# A minibinder against the Sgf29 C-terminal domain

An aspartate flanked by two more aspartates marks an acidic loop on the target, the C-terminal domain of the SAGA complex subunit Sgf29 from Schizosaccharomyces pombe. The site also includes tyrosines and other acidic loops, which a 70-residue minibinder faces with two helices. All structures and binding outcomes here are computed predictions, and none comes from an assay.

Target sequence: NTVTFTPGMSVAFKLPYTRHNEGGDWIQCIIIKVTGEGAKQRFEVQDPEPDDDGNAGQIYKTTANHLIQIPAKGTPLPPISPKTNVLARYPETTTFYRAEVIRTLPDGSCKLRFEGEEEVGKETVVERHLVLEYNG

Starting binder: MMSESEFLSQIIKLDRMLDRLRKEIRQLNQQAKQSGGEEREQLEEMIELIKEMRKSLKEIKEELYRAFRR

A model of the two together, with the target as the first chain:
């Protein structure tokens, strides 16, 4: 039940709030440093892609409350029940958004309905390891 | 006032545009590293234009958050 976060692990990281952004985006990062123990652990996470100038991505300091593990591709994962609310990476982005699971496809991927989708009833297929269960 | 659904739709569109342009910058930077002279200058100009487009889109995203949340 409890995830042990270690350096090299891919995570969805909840960006810190700005003045007006209380619901910060969940972006894909990699853990580069872990310090402290137990509830006092702190993490440094980094966007693995270079910034617009070609420099290393920004590093953020955070706590476990703002991290969700992204399983490695190929990790055996249980199917997610229909109507479950999840966070899933939108195709062609590195950001995770809220979605509802419609069903699991034969190859294990999830057919989802992303929250905020303009096309009525649009269903989007996302690989299972990019679909994250979270407890709200 | 914008609904939460309309807000999220716009954020997703902006994020997709931002990510597509980010990939474009990466591709152009790779080409520029392998180029010289006038070709490199032209690629670098294109990169700067795309960076400005991304800056504008980020500003629009910030404005959407302000309009929706306060």
């Amino acid at each position: 039940n409890t995830v042990t976060f270690t350096p090299g692990m891919s995570v969805a990281f909840k960006l810190p709030y700005t003045r007006h952004n209380e619901g910060g985006d969940w972006i894909q990062c990699i853990i580069i440093k872990v310090t402290g123990e137990g509830a006092k652990q702190r993490f440094e996470v980094q966007d693995p892609e270079p910034d617009d100038d070609g420099n290393a991505g920004q590093i953020y300091k955070t706590t476990a409350n703002h991290l969700i593990q992204i399983p490695a591709k190929g990790t055996p994962l249980p199917p997610i029940s229909p109507k479950t609310n999840v966070l899933a990476r939108y195709p062609e982005t590195t950001t995770f958004y809220r979605a509802e699971v419609i069903r699991t496809l034969p190859d294990g991927s999830c057919k989802l309905r992303f929250e905020g989708e303009e096309e009525v009833g649009k269903e989007t297929v996302v690989e299972r390891h990019l679909v994250l269960e979270y407890n709200g | 006032m914008m609904s939460e659904s309309e807000f999220l739709s716009q954020i997703i569109k902006l994020d997709r545009m931002l990510d597509r342009l980010r990939k474009e910058i990466r591709q152009l930077n790779q080409q520029a590293k392998q180029s010289g002279g006038e070709e490199r200058e032209q690629l670098e100009e294109m990169i700067e234009l795309i960076k400005e487009m991304r800056k504008s889109l980020k500003e629009i995203k910030e404005e959407l958050y302000r309009a929706f949340r306060r």

Each round makes substitutions in the binder and is compared with the running best.

## The acidic loops

Round 1. After p.Lys51Tyr, the binder is predicted to bind more loosely. Lys51, on binder helix 2, rests against target Asp52 and forms a salt bridge with Asp53. The variant cannot be placed reliably, so its contacts are unknown, but losing a positive charge beside these carboxylates is a plausible cost. The starting design remains the running best.

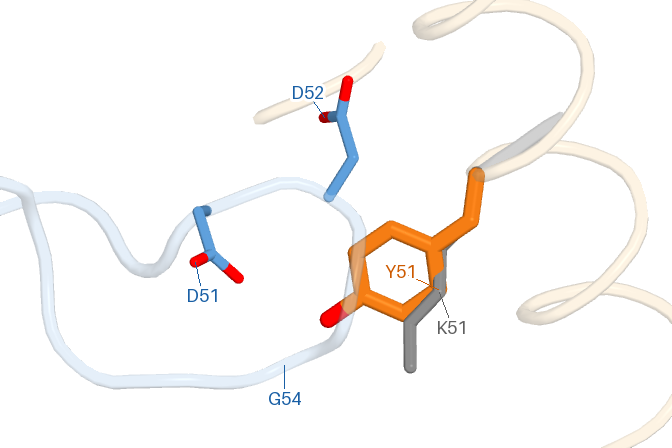
Close-up of p.Lys51Tyr with the earlier binder overlaid on the new pose, showing the old side chain in gray, the new one in orange and target Asp51, Asp52 and Gly54 in blue. These views use one predicted model apiece and draw its polar contacts as dashes; only those that persist from model to model count as bonds in the text.

Round 2. For the variant with p.Arg22Lys, p.Glu62Asn and p.Tyr65Arg, the interface is predicted to bind better. Binder Arg22 pairs with target Asp47 and Glu49, whereas Lys22 hydrogen-bonds to the backbone of target Pro50 and lies against Asp51. Binder Asn62 reaches target Glu22, where Glu62 has no lasting partner. Binder Arg65 replaces the tyrosine's hydrogen bond to target Asp25 with a salt bridge and shifts its packing from Asn21 to Glu22.

Elsewhere, binder Arg66 gains a salt bridge, while Arg16 and Lys58 lose theirs. A more positive helix 2 may suit this acidic surface, although no substitution can be credited alone. All three carry forward.

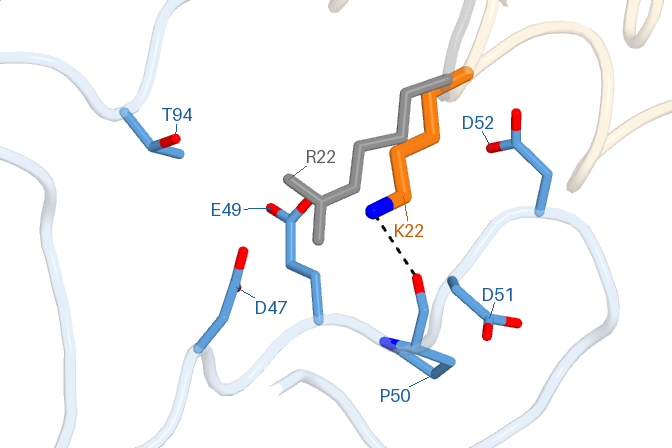
Close-up of p.Arg22Lys with target Asp47, Glu49, Pro50, Asp51, Asp52 and Thr94.

## Along helix 1

Round 3. Model output for p.Gln10Leu: essentially unaltered predicted binding to the target. Neither side chain holds a steady target contact, which probably explains why added hydrophobicity brings nothing, despite some rearranged salt bridges elsewhere. The running best keeps Gln10.

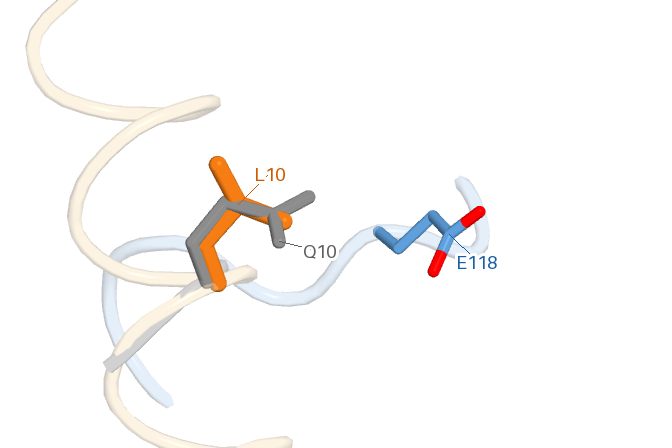
Close-up of p.Gln10Leu with target Glu118.

Round 4. After p.Glu4Asp, p.Asp15Leu and p.Ile25Ala, the binder is expected to bind far more loosely. In the running best, binder Glu4 pairs with target Arg98, binder Asp15 hydrogen-bonds to target Tyr97, and binder Ile25 leans on target Asp52. The variant has no dependable pose. Shortening two side chains and removing a hydrogen-bonding group could weaken several points along the helix, but the effects cannot be separated. None is kept.

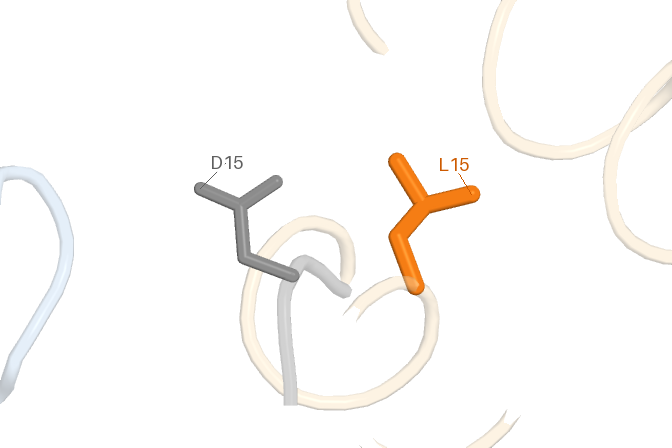
Close-up of p.Asp15Leu, with the earlier binder overlaid on the new pose.

## The target's His20 and Gly116 loops

Round 5. For the variant with p.Asp19Ser, p.Asn62Glu and p.Arg69Asn, the modelled interface binds about the same. Binder Asp19 touches target Thr93 and hydrogen-bonds to the Thr94 backbone, while Ser19 only grazes target Glu92 and Thr93. Binder residue 62 leaves target Glu22 to hydrogen-bond with His20, and binder residue 69 moves from target Tyr17 to Asn21 and Glu22. Gains and losses may cancel, and the running best stands.

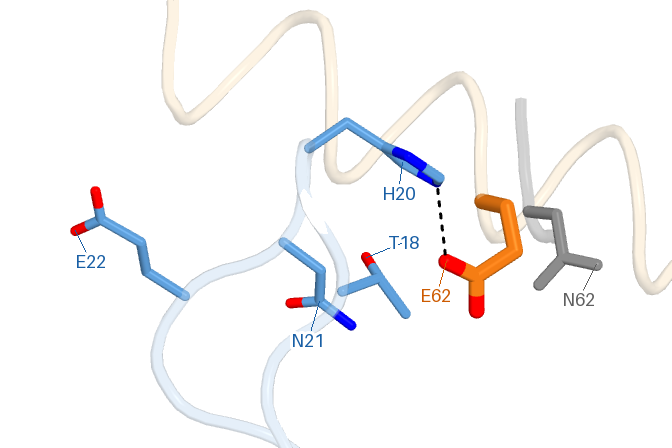
Close-up of p.Asn62Glu with target Thr18, His20, Asn21 and Glu22.

Round 6. Model output for p.Ser9Ala: predicted binding much as before. Binder Ser9 hydrogen-bonds to target Glu118. Alanine instead rests on that residue and makes a backbone hydrogen bond with target Gly116, suggesting that the hydroxyl is dispensable. Ser9 stays.

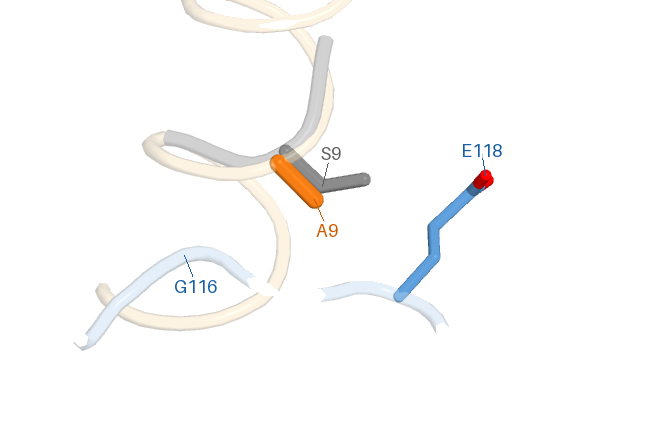
Close-up of p.Ser9Ala with target Gly116 and Glu118.

## Helix 1 at the aspartate loop

Round 7. After p.Asn29His, the binder is predicted to bind tighter. Binder Asn29 has no stable partner on the target, whereas histidine hydrogen-bonds to the backbone of target Asp52 and lies against Asp53 and Gly54. Its larger, polar ring appears to extend the interface along this loop. His29 joins the running best.

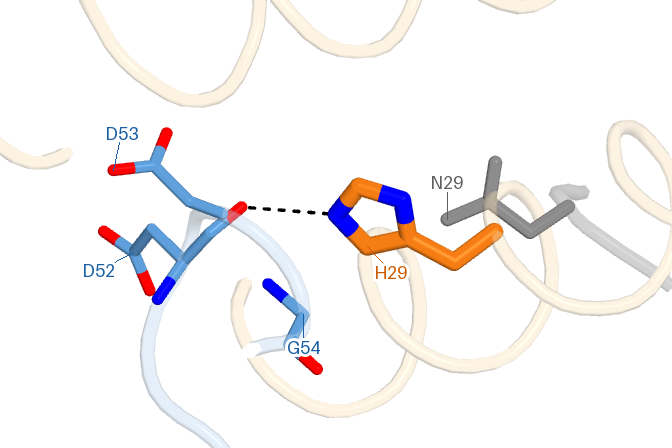
Close-up of p.Asn29His with target Asp52, Asp53 and Gly54.

Round 8. For the p.Lys22Ile variant, the interface is predicted to bind far worse. Binder Lys22 hydrogen-bonds to the backbone of target Pro50 and contacts Asp51, and no trustworthy pose emerges with isoleucine. A branched hydrocarbon offers neither the charge nor the hydrogen-bond donors of lysine and arginine, which probably makes it a poor match for this loop. Lys22 is retained.

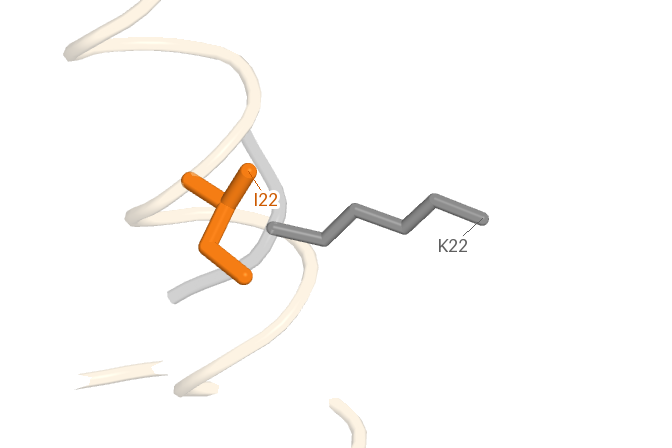
Close-up of p.Lys22Ile, with the earlier binder overlaid on the new pose.

## Around target Glu115 and Tyr90

Round 9. Model output for p.Ser5His, p.Leu8Asn and p.Asp19Leu: no appreciable change in predicted binding. Binder Ser5 only brushes target Gly116, while His5 hydrogen-bonds to the backbones of target Glu115 and Glu117. Binder residue 8 shifts from target Glu115 to Gly116. Binder Leu19 still touches target Thr93 but loses the hydrogen bond to Thr94. The new bonds may offset that loss, and none of the substitutions carries forward.

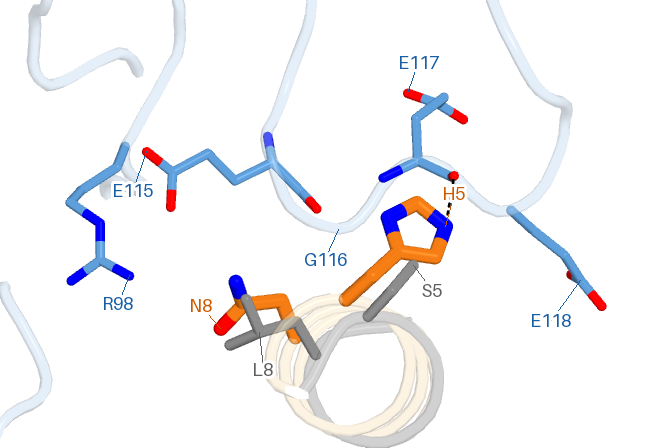
Close-up of p.Ser5His and p.Leu8Asn with target Arg98 and Glu115 through Glu118.

Round 10. After p.Arg16Val, the binder is expected to bind tighter. Both side chains sit against target Tyr90, but valine gives up the salt bridge to target Glu92 that arginine again makes in the running best. The contacts alone do not explain the gain, though a compact hydrophobic group may settle on the ring at less cost than a long, flexible, charged one. Val16 is adopted.

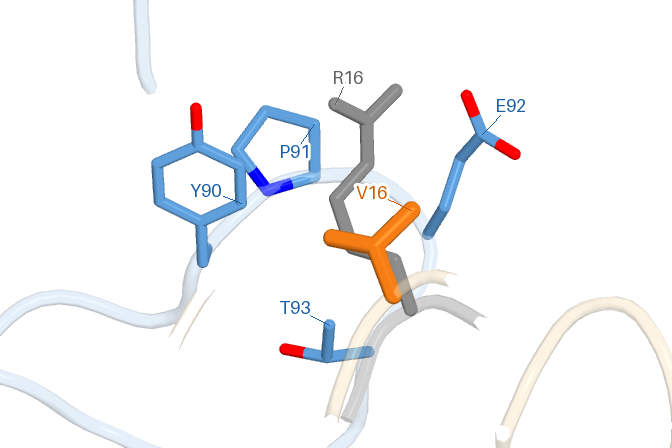
Close-up of p.Arg16Val with target Tyr90, Pro91, Glu92 and Thr93.

Round 11. For the variant with p.Leu8Phe, p.Asp19Ser and p.Glu59Asp, the interface is expected to bind slightly better. Binder Phe8 rests on target Glu115 as leucine does, and binder residue 59 has no steady contact in either form. Binder Ser19 trades the contacts with target Thr93 and Thr94 for a hydrogen bond to the Glu92 backbone. Removing a negative charge may help, but the same substitution is part of the neutral round 5, so the source of the small gain is uncertain. All three enter the running best.

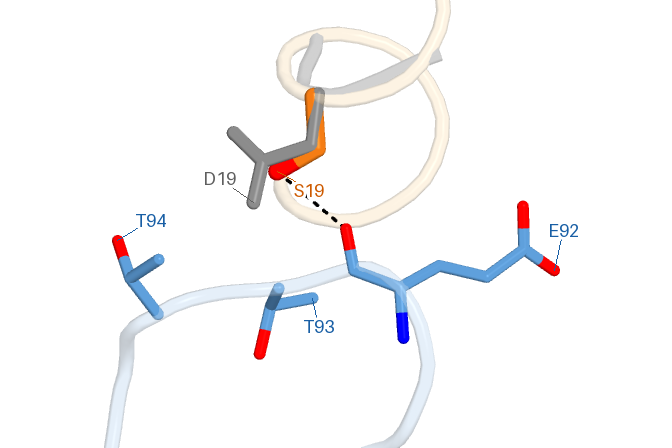
Close-up of p.Asp19Ser with target Glu92, Thr93 and Thr94.

## Both ends of the helix 1 contact face

Round 12. Model output for p.Phe8Leu, p.His29Arg and p.Lys55Gln: roughly unaltered predicted binding. Binder Leu8 touches target Gly116 as well as Glu115, and binder residue 55 lacks a steady partner before and after. Binder Arg29 preserves the histidine's hydrogen bond to the target Asp52 backbone and its packing on Asp53, suggesting that either side chain can serve. The running best is unchanged.

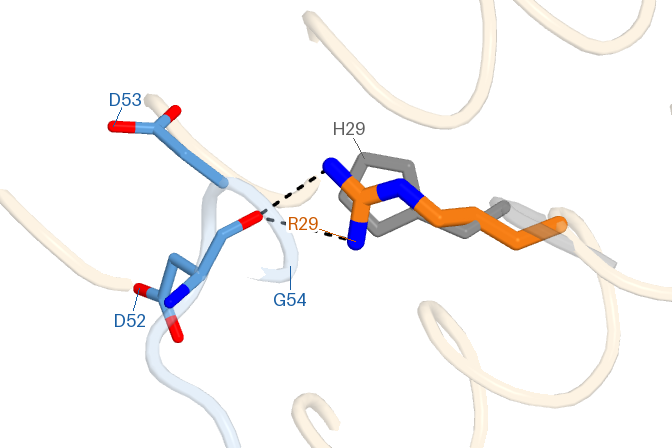
Close-up of p.His29Arg with target Asp52, Asp53 and Gly54.

Round 13. After p.Phe8Leu alone, the binder is predicted to bind much as before. Leucine keeps the contact with target Glu115 and adds Gly116, while binder Ser5 and Ser9 lose contacts with the same loop. The aromatic ring therefore seems unnecessary for the gain in round 11. Phe8 remains.

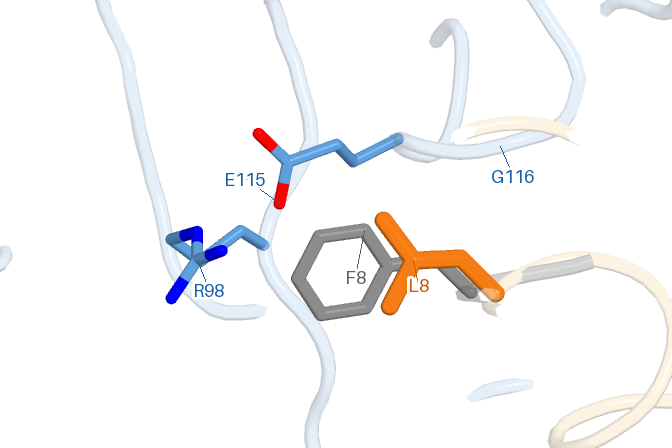
Close-up of p.Phe8Leu with target Arg98, Glu115 and Gly116.

Round 14. For the p.Ile25Leu variant, the computed interface binds much the same. Both isomers lie against target Asp52, so the position of the branch seems to matter little. Binder Lys22 and Lys58 gain salt bridges to that aspartate, while binder Arg69 loses its pairing with target Glu22. Ile25 stays.

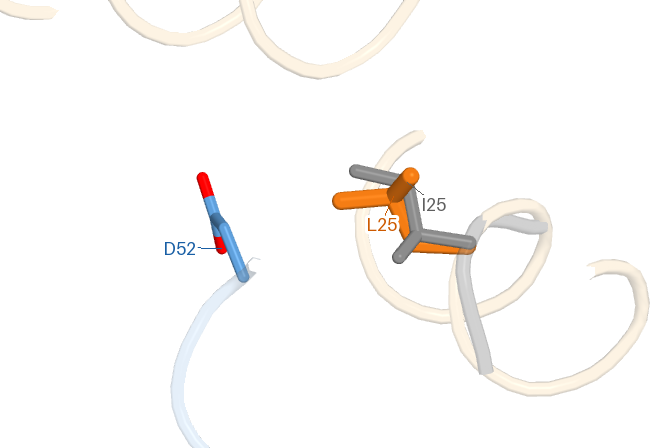
Close-up of p.Ile25Leu with target Asp52.

## The whole interface

The best design overall comes from round 11 and carries p.Leu8Phe, p.Arg16Val, p.Asp19Ser, p.Arg22Lys, p.Asn29His, p.Glu59Asp, p.Glu62Asn and p.Tyr65Arg. It is predicted to bind far better than the start, with moderate confidence in the modelled interface.

Final binder: MMSESEFFSQIIKLDVMLSRLKKEIRQLHQQAKQSGGEEREQLEEMIELIKEMRKSLKDIKNELRRAFRR

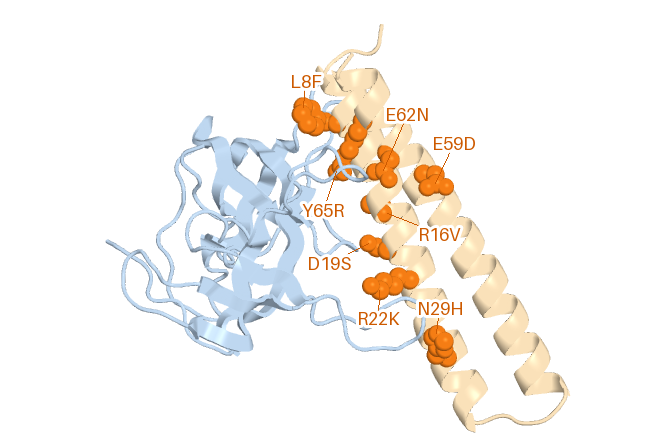
The final complex, with the target in pale blue, the binder in pale orange and side chains that differ from the start as orange spheres.

The predictions favor a binder that meets the target's aspartate loop with positive charges and hydrogen-bond donors, here Lys22, Arg26, His29, Lys51 and Arg54, together with isoleucine or leucine at position 25. Over target Tyr90 and Tyr97, they favor the compact hydrophobic binder residues Ile12 and Val16, beside a hydrogen bond from binder Asp15. On helix 2, binder Lys61, Arg65 and Arg69 complement target Asp25 and Glu22. Only the gains from binder His29 and Val16 are isolated by single substitutions, while positions 8, 9 and 10 tolerate the changes tried.

The predictions disfavor replacing binder Lys22 or Lys51 with an uncharged, largely hydrophobic side chain, and likewise disturbing binder Glu4, Asp15 and Ile25 together. Charge pairing appears most useful at the acidic loops, whereas beside target Tyr90 a small hydrophobic residue is favored even at the cost of a salt bridge.